# A nanobody against a Pedobacter cryoconitis isomerase

The starting design is a 122-residue nanobody that rests all three CDR loops on an isomerase from Pedobacter cryoconitis. Both the structures and the binding outcomes here come from computation, not measurement.

Target sequence: MQTIEESITQYGKAWSTKGLENIKMALKNCWTPVSTYVDTQNDMITGIDDLAAHINELHEQTPGNKLQQLSKVDHHHNSGRFSWEFTGPDGKKIPGMDFLEFNDQNQITSIVGFFGPFTDL

Starting nanobody: QVQLQESGGGLVQAGGSLRLSCAVSGSGLKLPVMDWYRQAPGKQRELVASLGLRGRTNYADSVKGRFTITRDNAKNTVYLQMNSLKPEDTAVYYCHAKIQPIGSREEPEDYWGQGTQVTVSS

The two are predicted to dock like this:
């Protein structure tokens, strides 16, 4: 059984993988048919096929993009979080973080992504 | 600055075909919706075809089966393939998109092209 850290590594590889079928394969062991993804700019996406299509569309729209995990996964009680950085084709860097939930098999069941730094008080 | 540029309009005989293109300038953009509208003389502007995220399409009943909307994500270009054209399809066709910078917290903004004339003769 893989750890949640290994599942997040596989998840991250999916975002760095080109080609729809390759992305689906990268998600196979860390995502489920009912897992959900949502972020600041995207309404809820359910399942492997639709998430892979979303990732593939992003790669086509932003050739040469880079998405890098910046922190270890901090987790407890089947919930976790980690930070990341997106670099677009123009070199602009956008920080973010994901909140996640995962099942007892360490498959990711939901991701809620937040773009940008925290807003100061 | 973001701009929408339509092309491909013109004069065509009934039963013929045309392919419209709309190129969106800029990089680092997210385009959740790209649409084609049309406006015939003396009529209100109407939605013709809509293309959402992950290839989800919607068509006006009057064009279903004859028109196809597609996009080339690498070029930020949307196309309208118009087959089996009828005189009733004569109109100015407008490209519309909802556009936001990738990573923006703001809602997408609406952008319109200047339009391209399609004229279908009997």
């Amino acid at each position: 059984m893989q750890t949640i850290e290994e599942s997040i590594t596989q998840y991250g590889k999916a975002w760095s993988t080109k080609g729809l079928e390759n992305i689906k394969m990268a998600l196979k062991n860390c995502w489920t048919p009912v897992s959900t993804y949502v972020d600041t700019q995207n309404d809820m996406i359910t399942g492997i096929d639709d998430l892979a299509a979303h990732i593939n569309e992003l790669h086509e729209q932003t050739p040469g993009n880079k998405l890098q995990q910046l922190s270890k996964v901090d987790h407890h009680h089947n919930s976790g979080r980690f930070s990341w950085e997106f670099t677009g084709p123009d070199g602009k860097k956008i920080p973010g973080m994901d909140f996640l939930e995962f099942n007892d098999q360490n498959q990711i069941t939901s991701i809620v992504g937040f773009f940008g730094p925290f807003t100061d008080l | 600055q973001v701009q929408l540029q339509e092309s491909g309009g013109g004069l065509v005989q009934a039963g013929g075909s045309l392919r419209l293109s709309c190129a969106v300038s800029g990089s680092g953009l997210k385009l959740p919706v790209m649409d084609w509208y049309r406006q015939a003389p003396g009529k209100q502007r109407e939605l013709v075809a809509s293309l959402g995220l992950r290839g989800r399409t919607n068509y006006a009943d009057s064009v279903k089966g004859r028109f196809t909307i597609t996009r080339d994500n690498a070029k930020n270009t949307v196309y309208l393939q118009m087959n089996s054209l009828k005189p009733e399809d004569t109109a100015v066709y407008y490209c519309h998109a909802k556009i936001q910078p990738i990573g923006s917290r703001e809602e997408p903004e609406d952008y319109w092209g200047q339009g391209t004339q399609v004229t279908v003769s009997s």

Numbering runs sequentially along each chain, without an antibody scheme. The binder's CDR3 hydrogen-bonds to target Gln41 through the backbone of Pro101, Gly103 and Ser104, while Ile102 lies against target Phe86. In CDR2, Arg54 and Arg56 meet a target helix, and in CDR1, Lys30 reaches target Gln41 and Asn42. Each variant is compared with the template, the best design so far.

## The target's loops and helix

Does G103P, in CDR3, leave binding unchanged? No, predicted binding goes down. Gly103 makes a backbone hydrogen bond to target Gln41, whereas the proline variant has no reliable pose. Proline lacks an amide hydrogen and restricts the backbone, and either feature could disturb that bond.

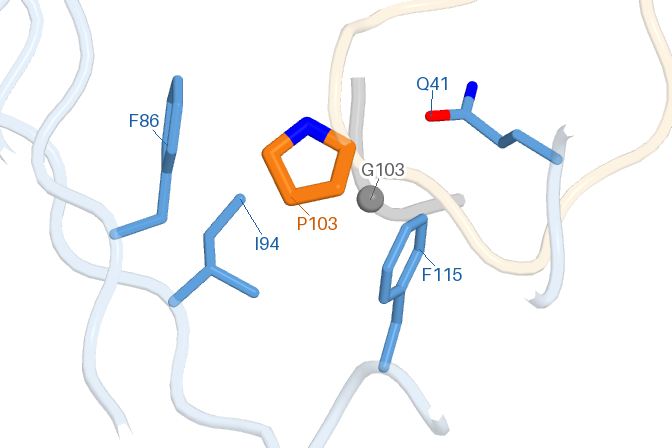
G103P near target Gln41, Phe86, Ile94 and Phe115, with the old side chain gray, the new one orange and target residues blue. Here and below, any dashes link polar atoms that lie close in one sampled model; the description keeps to bonds found in a majority of the models.

Is K30R in CDR1, with R54L in CDR2, a gain or a loss? Seemingly neither, as predicted binding holds level and the template stays. Arg30 keeps the lysine's contacts and adds a hydrogen bond to the backbone of target Gln41. Leu54 loses target Ile45 but still lies along the helix and keeps its backbone bond to Glu57.

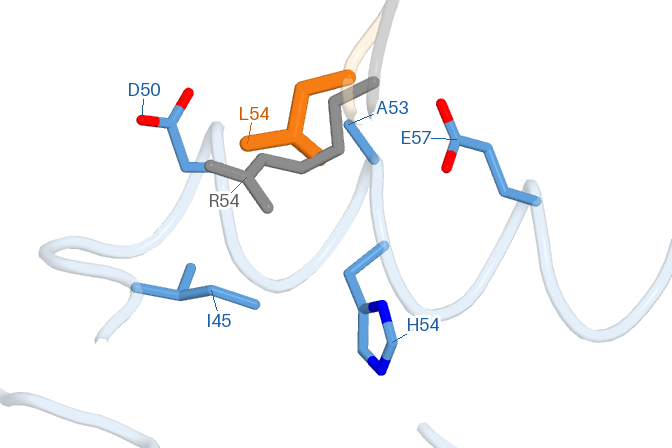
R54L beside target Ile45, Asp50, Ala53, His54 and Glu57.

Would the CDR3 variant R105S bind better or worse than the template? Far worse, by prediction. Arg105 packs against target Thr40 and Gly116 and hydrogen-bonds to the backbone of Phe115 and Pro117. Serine is probably too short to span those sites, and no dependable pose emerges.

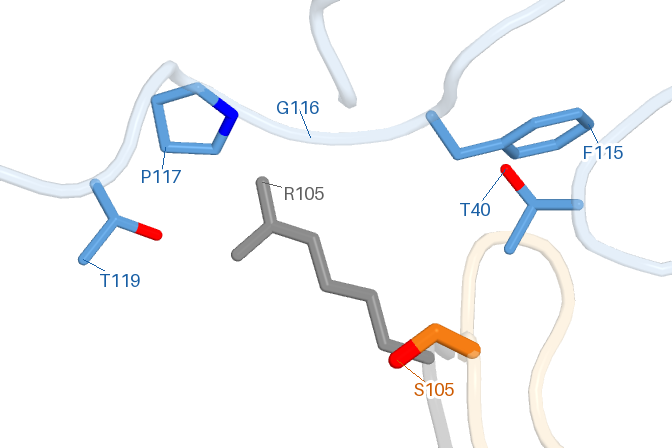
R105S near target Thr40, Phe115, Gly116 and Pro117.

Does Q100H, also in CDR3, improve binding? No, it is a large predicted regression. Gln100 rests against target Gln41, and with histidine the complex cannot be placed with confidence. A rigid ring may fit poorly here, though one packing contact hardly explains so large a drop.

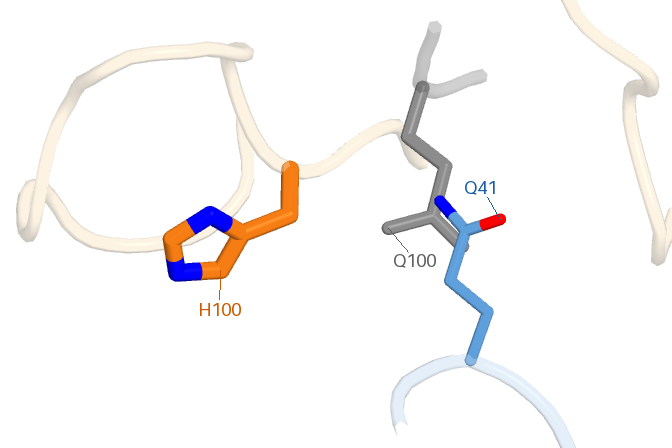
Q100H, laid onto the earlier pose, beside target Gln41.

## CDR2 and CDR3 across the helix and strands

Is it true that R54G in CDR2, with P101L in CDR3, would impair recognition? True, the predicted impairment is large, and no credible pose remains. Glycine removes the side chain that covers the target helix, while leucine loosens a backbone that bonds to target Gln41. Either could be responsible.

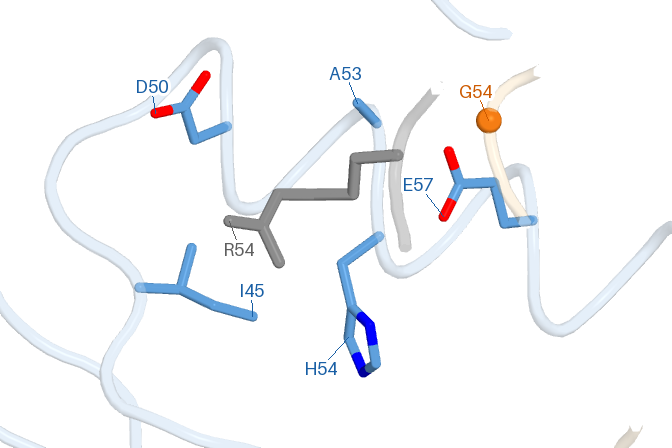
R54G beside target Ile45, Asp50, Ala53, His54 and Glu57.

Do G55A and R56I in CDR2, with S104G in CDR3, reduce affinity? Yes, predicted affinity falls sharply and the pose becomes uncertain. Gly55 only grazes target Glu57, but isoleucine cannot replace the salt bridge from Arg56 to target Asp50. Glycine at 104 may also slacken the backbone that holds target Gln41. The effects cannot be separated.

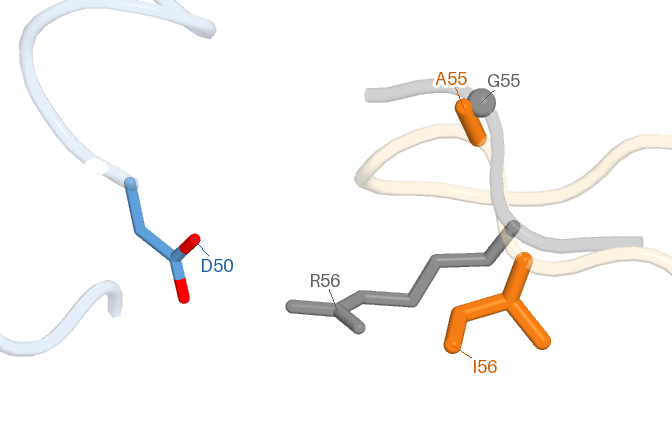
R56I and G55A, laid onto the earlier pose, near target Asp50.

Do L53M, R54I and R56Y, all in CDR2, leave binding unchanged? Yes, predicted binding is about the same, so the template stays. The pose, however, is different. Leu53 scarcely meets the target, whereas Met53 lies along the helix and bonds through its backbone to Gln61. Ile54 leaves the helix for target Trp84, Phe86 and Phe115, and Tyr56 trades the salt bridge for packing around Phe86 and Ile94 and a hydrogen bond to Asp90. The greasier loop appears drawn to the hydrophobic strands.

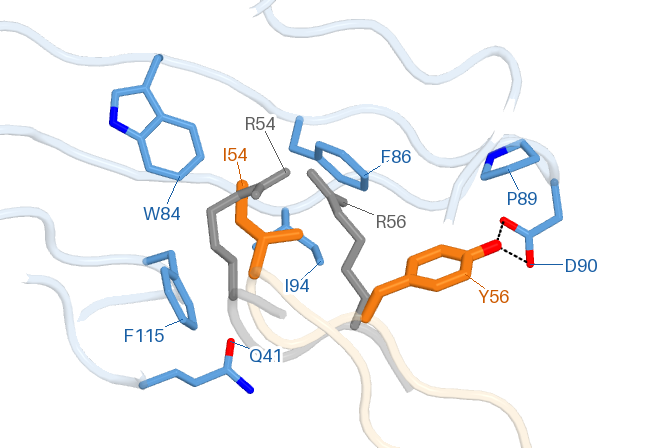
R54I and R56Y, with the old binder laid onto the new pose, near target Trp84, Phe86, Asp90, Ile94 and Phe115.

Is G103A, in CDR3, a gain or a loss? The prediction is a wash, and glycine stays. Alanine keeps the backbone bond to target Gln41 and adds packing against Phe86 and Ile94, while binder Ile102 picks up target Leu58. There is room for a side chain, but a methyl group may bury too little to matter.

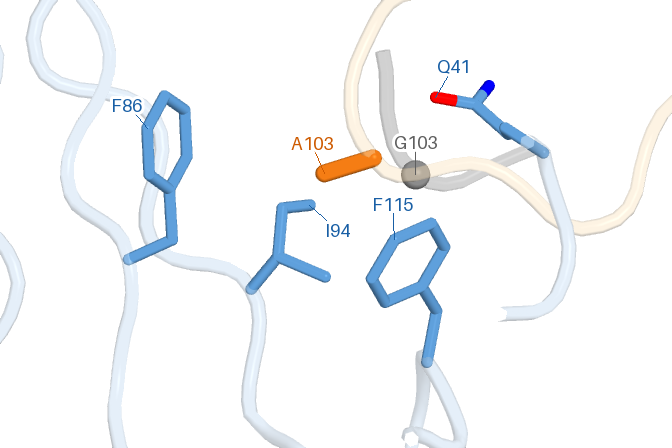
G103A near target Gln41, Phe86, Ile94 and Phe115.

Would L53Y in CDR2, with G103P and S104D in CDR3, bind better or worse? Far worse, the prediction says, with no settled pose. Tyrosine enlarges a residue that merely brushes target Asn42 and Glu57, and the other substitutions alter residues whose backbone holds target Gln41. G103P is unfavorable alone, so the added bulk and charge may account for only part of the loss.

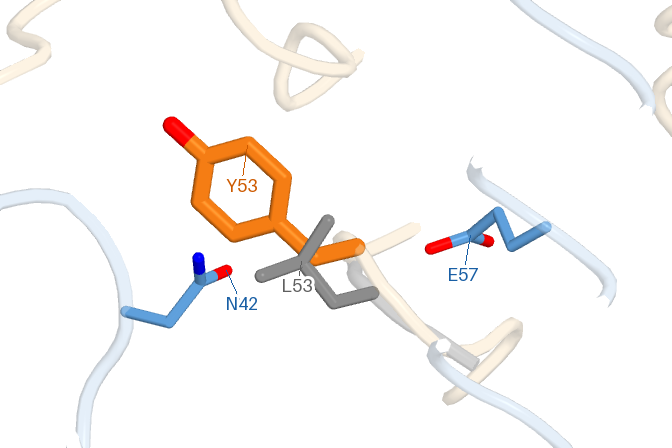
L53Y, laid onto the earlier pose, near target Asn42 and Glu57.

Do R54I and G55I in CDR2, with G103P in CDR3, bring an improvement? No, they bring a large predicted regression and no trustworthy pose. Adjacent branched residues may strain CDR2 where it meets target Glu57, but proline again threatens the bond to Gln41, so no single cause is clear.

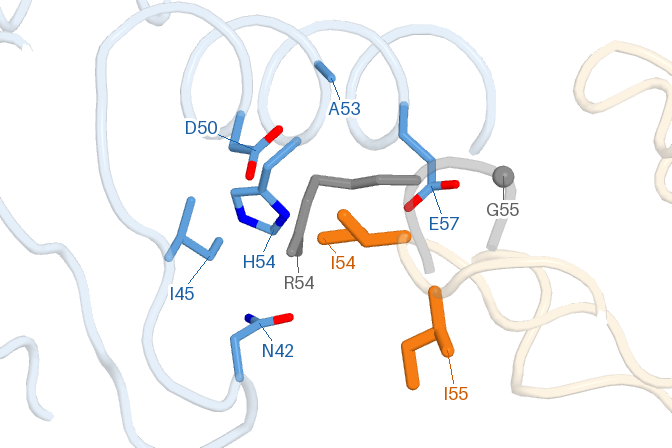
R54I and G55I, laid onto the earlier pose, near target Asp50, Ala53, His54 and Glu57.

## The CDR loops around target Gln41, Glu57 and Gln61

Is it true that K30R alone, in CDR1, would impair recognition? Not true: predicted recognition improves, and this variant becomes the template. Arg30 retains the contacts with target Gln41 and Asn42, and its guanidinium group, richer in donors than lysine's amine, also bonds to the Gln41 backbone. Binder Gln100 loses its packing on Gln41. In hindsight, R54L may have cancelled this benefit in the earlier pairing.

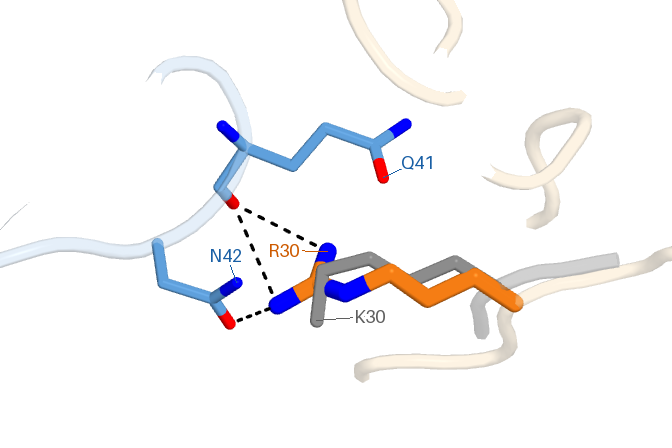
K30R beside target Gln41 and Asn42.

Do R54M in CDR2 and P101Q in CDR3 reduce affinity? Yes, predicted affinity drops steeply, leaving no convincing pose. Methionine gives up arginine's charge beside the acidic target helix, and glutamine frees the backbone next to target Gln41. Since leucine at 54 preserves the pose, losing Pro101 is a plausible cause, though it is never tested alone.

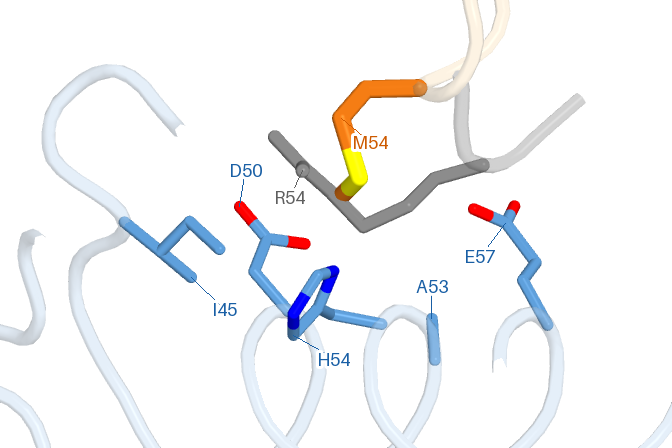
R54M beside target Ile45, Asp50, Ala53, His54 and Glu57.

Do P32R in CDR1 and G103M in CDR3 leave binding unchanged? No, predicted binding goes up, and both are carried forward. Pro32 has no stable contact, but Arg32 bonds to the backbone of target Gln41 as Arg30 lets go of it. Met103 keeps its backbone bond and reaches target Trp84, Phe86, Ile94 and Phe115, a hydrophobic patch that should suit a long, flexible, nonpolar chain. Binder Gln100 regains Gln41, Ile102 gains Leu58, and Arg54 slips off Asp50. The credit belongs to the pair.

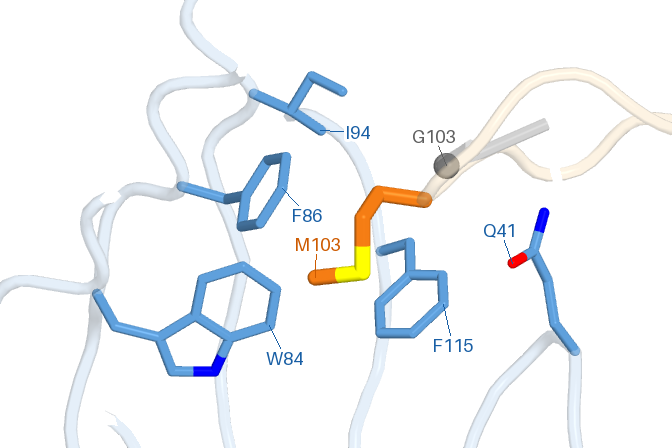
G103M among target Gln41, Trp84, Phe86, Ile94 and Phe115.

Are R30Y and L31Y in CDR1, with R56K in CDR2, a gain or a loss? A predicted gain, and all three enter the template. Tyr30 exchanges arginine's hydrogen bonds to target Asn42 and Gln61 for packing on Gln61. Tyr31 turns a glancing touch into packing and a backbone bond with the same glutamine, whose flat amide may suit aromatic rings. Arg56 by now only skims target Asp50, and Lys56 makes no lasting contact. Binder Leu53 settles on target Glu57 and Met103 on Leu58, while framework Asn73 leaves Gln61 and shifts its bond to the backbone of Glu60. No substitution is isolated.

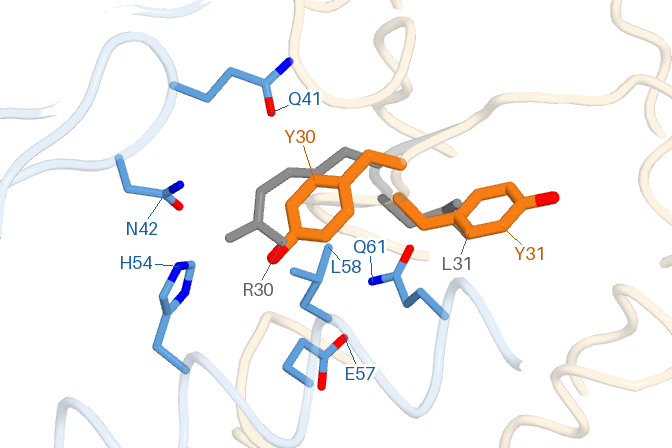
R30Y and L31Y near target Asn42, Glu57, Leu58 and Gln61.

Would L53P, in CDR2, bind better or worse than the template? Worse, as predicted, so leucine stays. Leu53 packs against target Glu57, which the shorter proline hardly reaches, and binder Asn73 loses its bond to the Glu60 backbone. A new Tyr30 bond to Glu57 and renewed Arg54 packing on Asp50 apparently do not compensate.

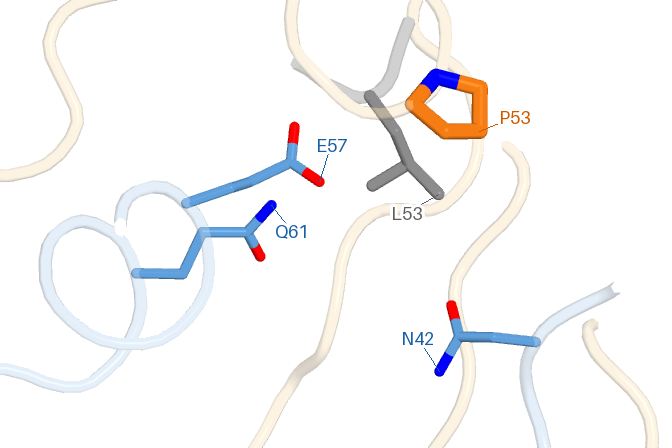
L53P near target Asn42, Glu57 and Gln61.

Does R54I in CDR2, with S104A in CDR3, improve binding? No, the predicted regression is large and the pose is unresolved. Arg54 lies on target Ala53 and His54 and bonds through its backbone to Glu57, an arrangement that branched isoleucine may not keep. Alanine removes a hydroxyl that could help shape CDR3 around target Gln41. Either might matter.

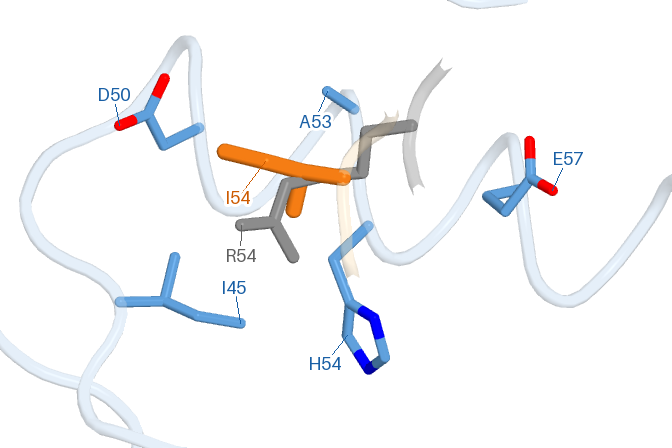
R54I beside target Ile45, Asp50, Ala53, His54 and Glu57.

## The resulting interface

The best design overall carries K30Y, L31Y, P32R, R56K and G103M. It is predicted to bind far better than the start, with moderate confidence in the modelled interface.

Final sequence: QVQLQESGGGLVQAGGSLRLSCAVSGSGLYYRVMDWYRQAPGKQRELVASLGLRGKTNYADSVKGRFTITRDNAKNTVYLQMNSLKPEDTAVYYCHAKIQPIMSREEPEDYWGQGTQVTVSS

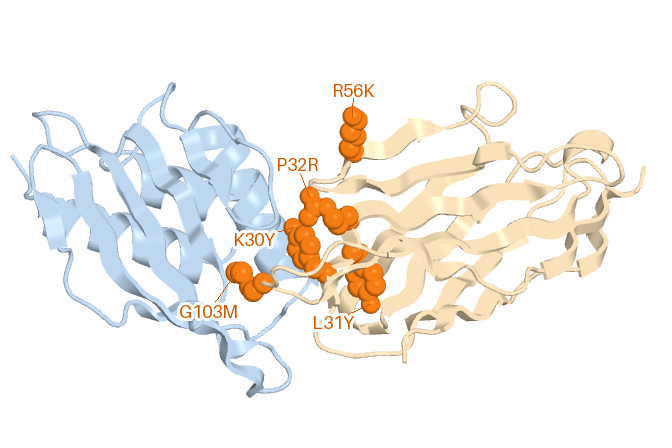
The whole final complex, with the target pale blue, the binder pale orange and side chains that differ from the start as orange spheres.

The predictions favor a binder that surrounds target Gln41 with the backbone of Pro101, position 103 and Ser104, supported by Gln100 and a long hydrogen-bond donor such as Arg32. Nonpolar Ile102 and Met103 cover target Leu58 and the strand patch around Phe86, and Arg105 supplies the reach to the backbone of Phe115 and Pro117. Along the target helix, the favored arrangement has tyrosines at 30 and 31 against Gln61, Leu53 and Arg54 around Glu57, framework Arg71 in a salt bridge with Glu57, and Asn73 on Glu60.

The predictions argue against proline at 53 or 103, histidine at 100 and a side chain as short as serine at 105. Replacing Arg54, Gly55, Pro101 or Ser104 never gives a predicted gain, but those substitutions appear only in combinations, so the case against each is less certain.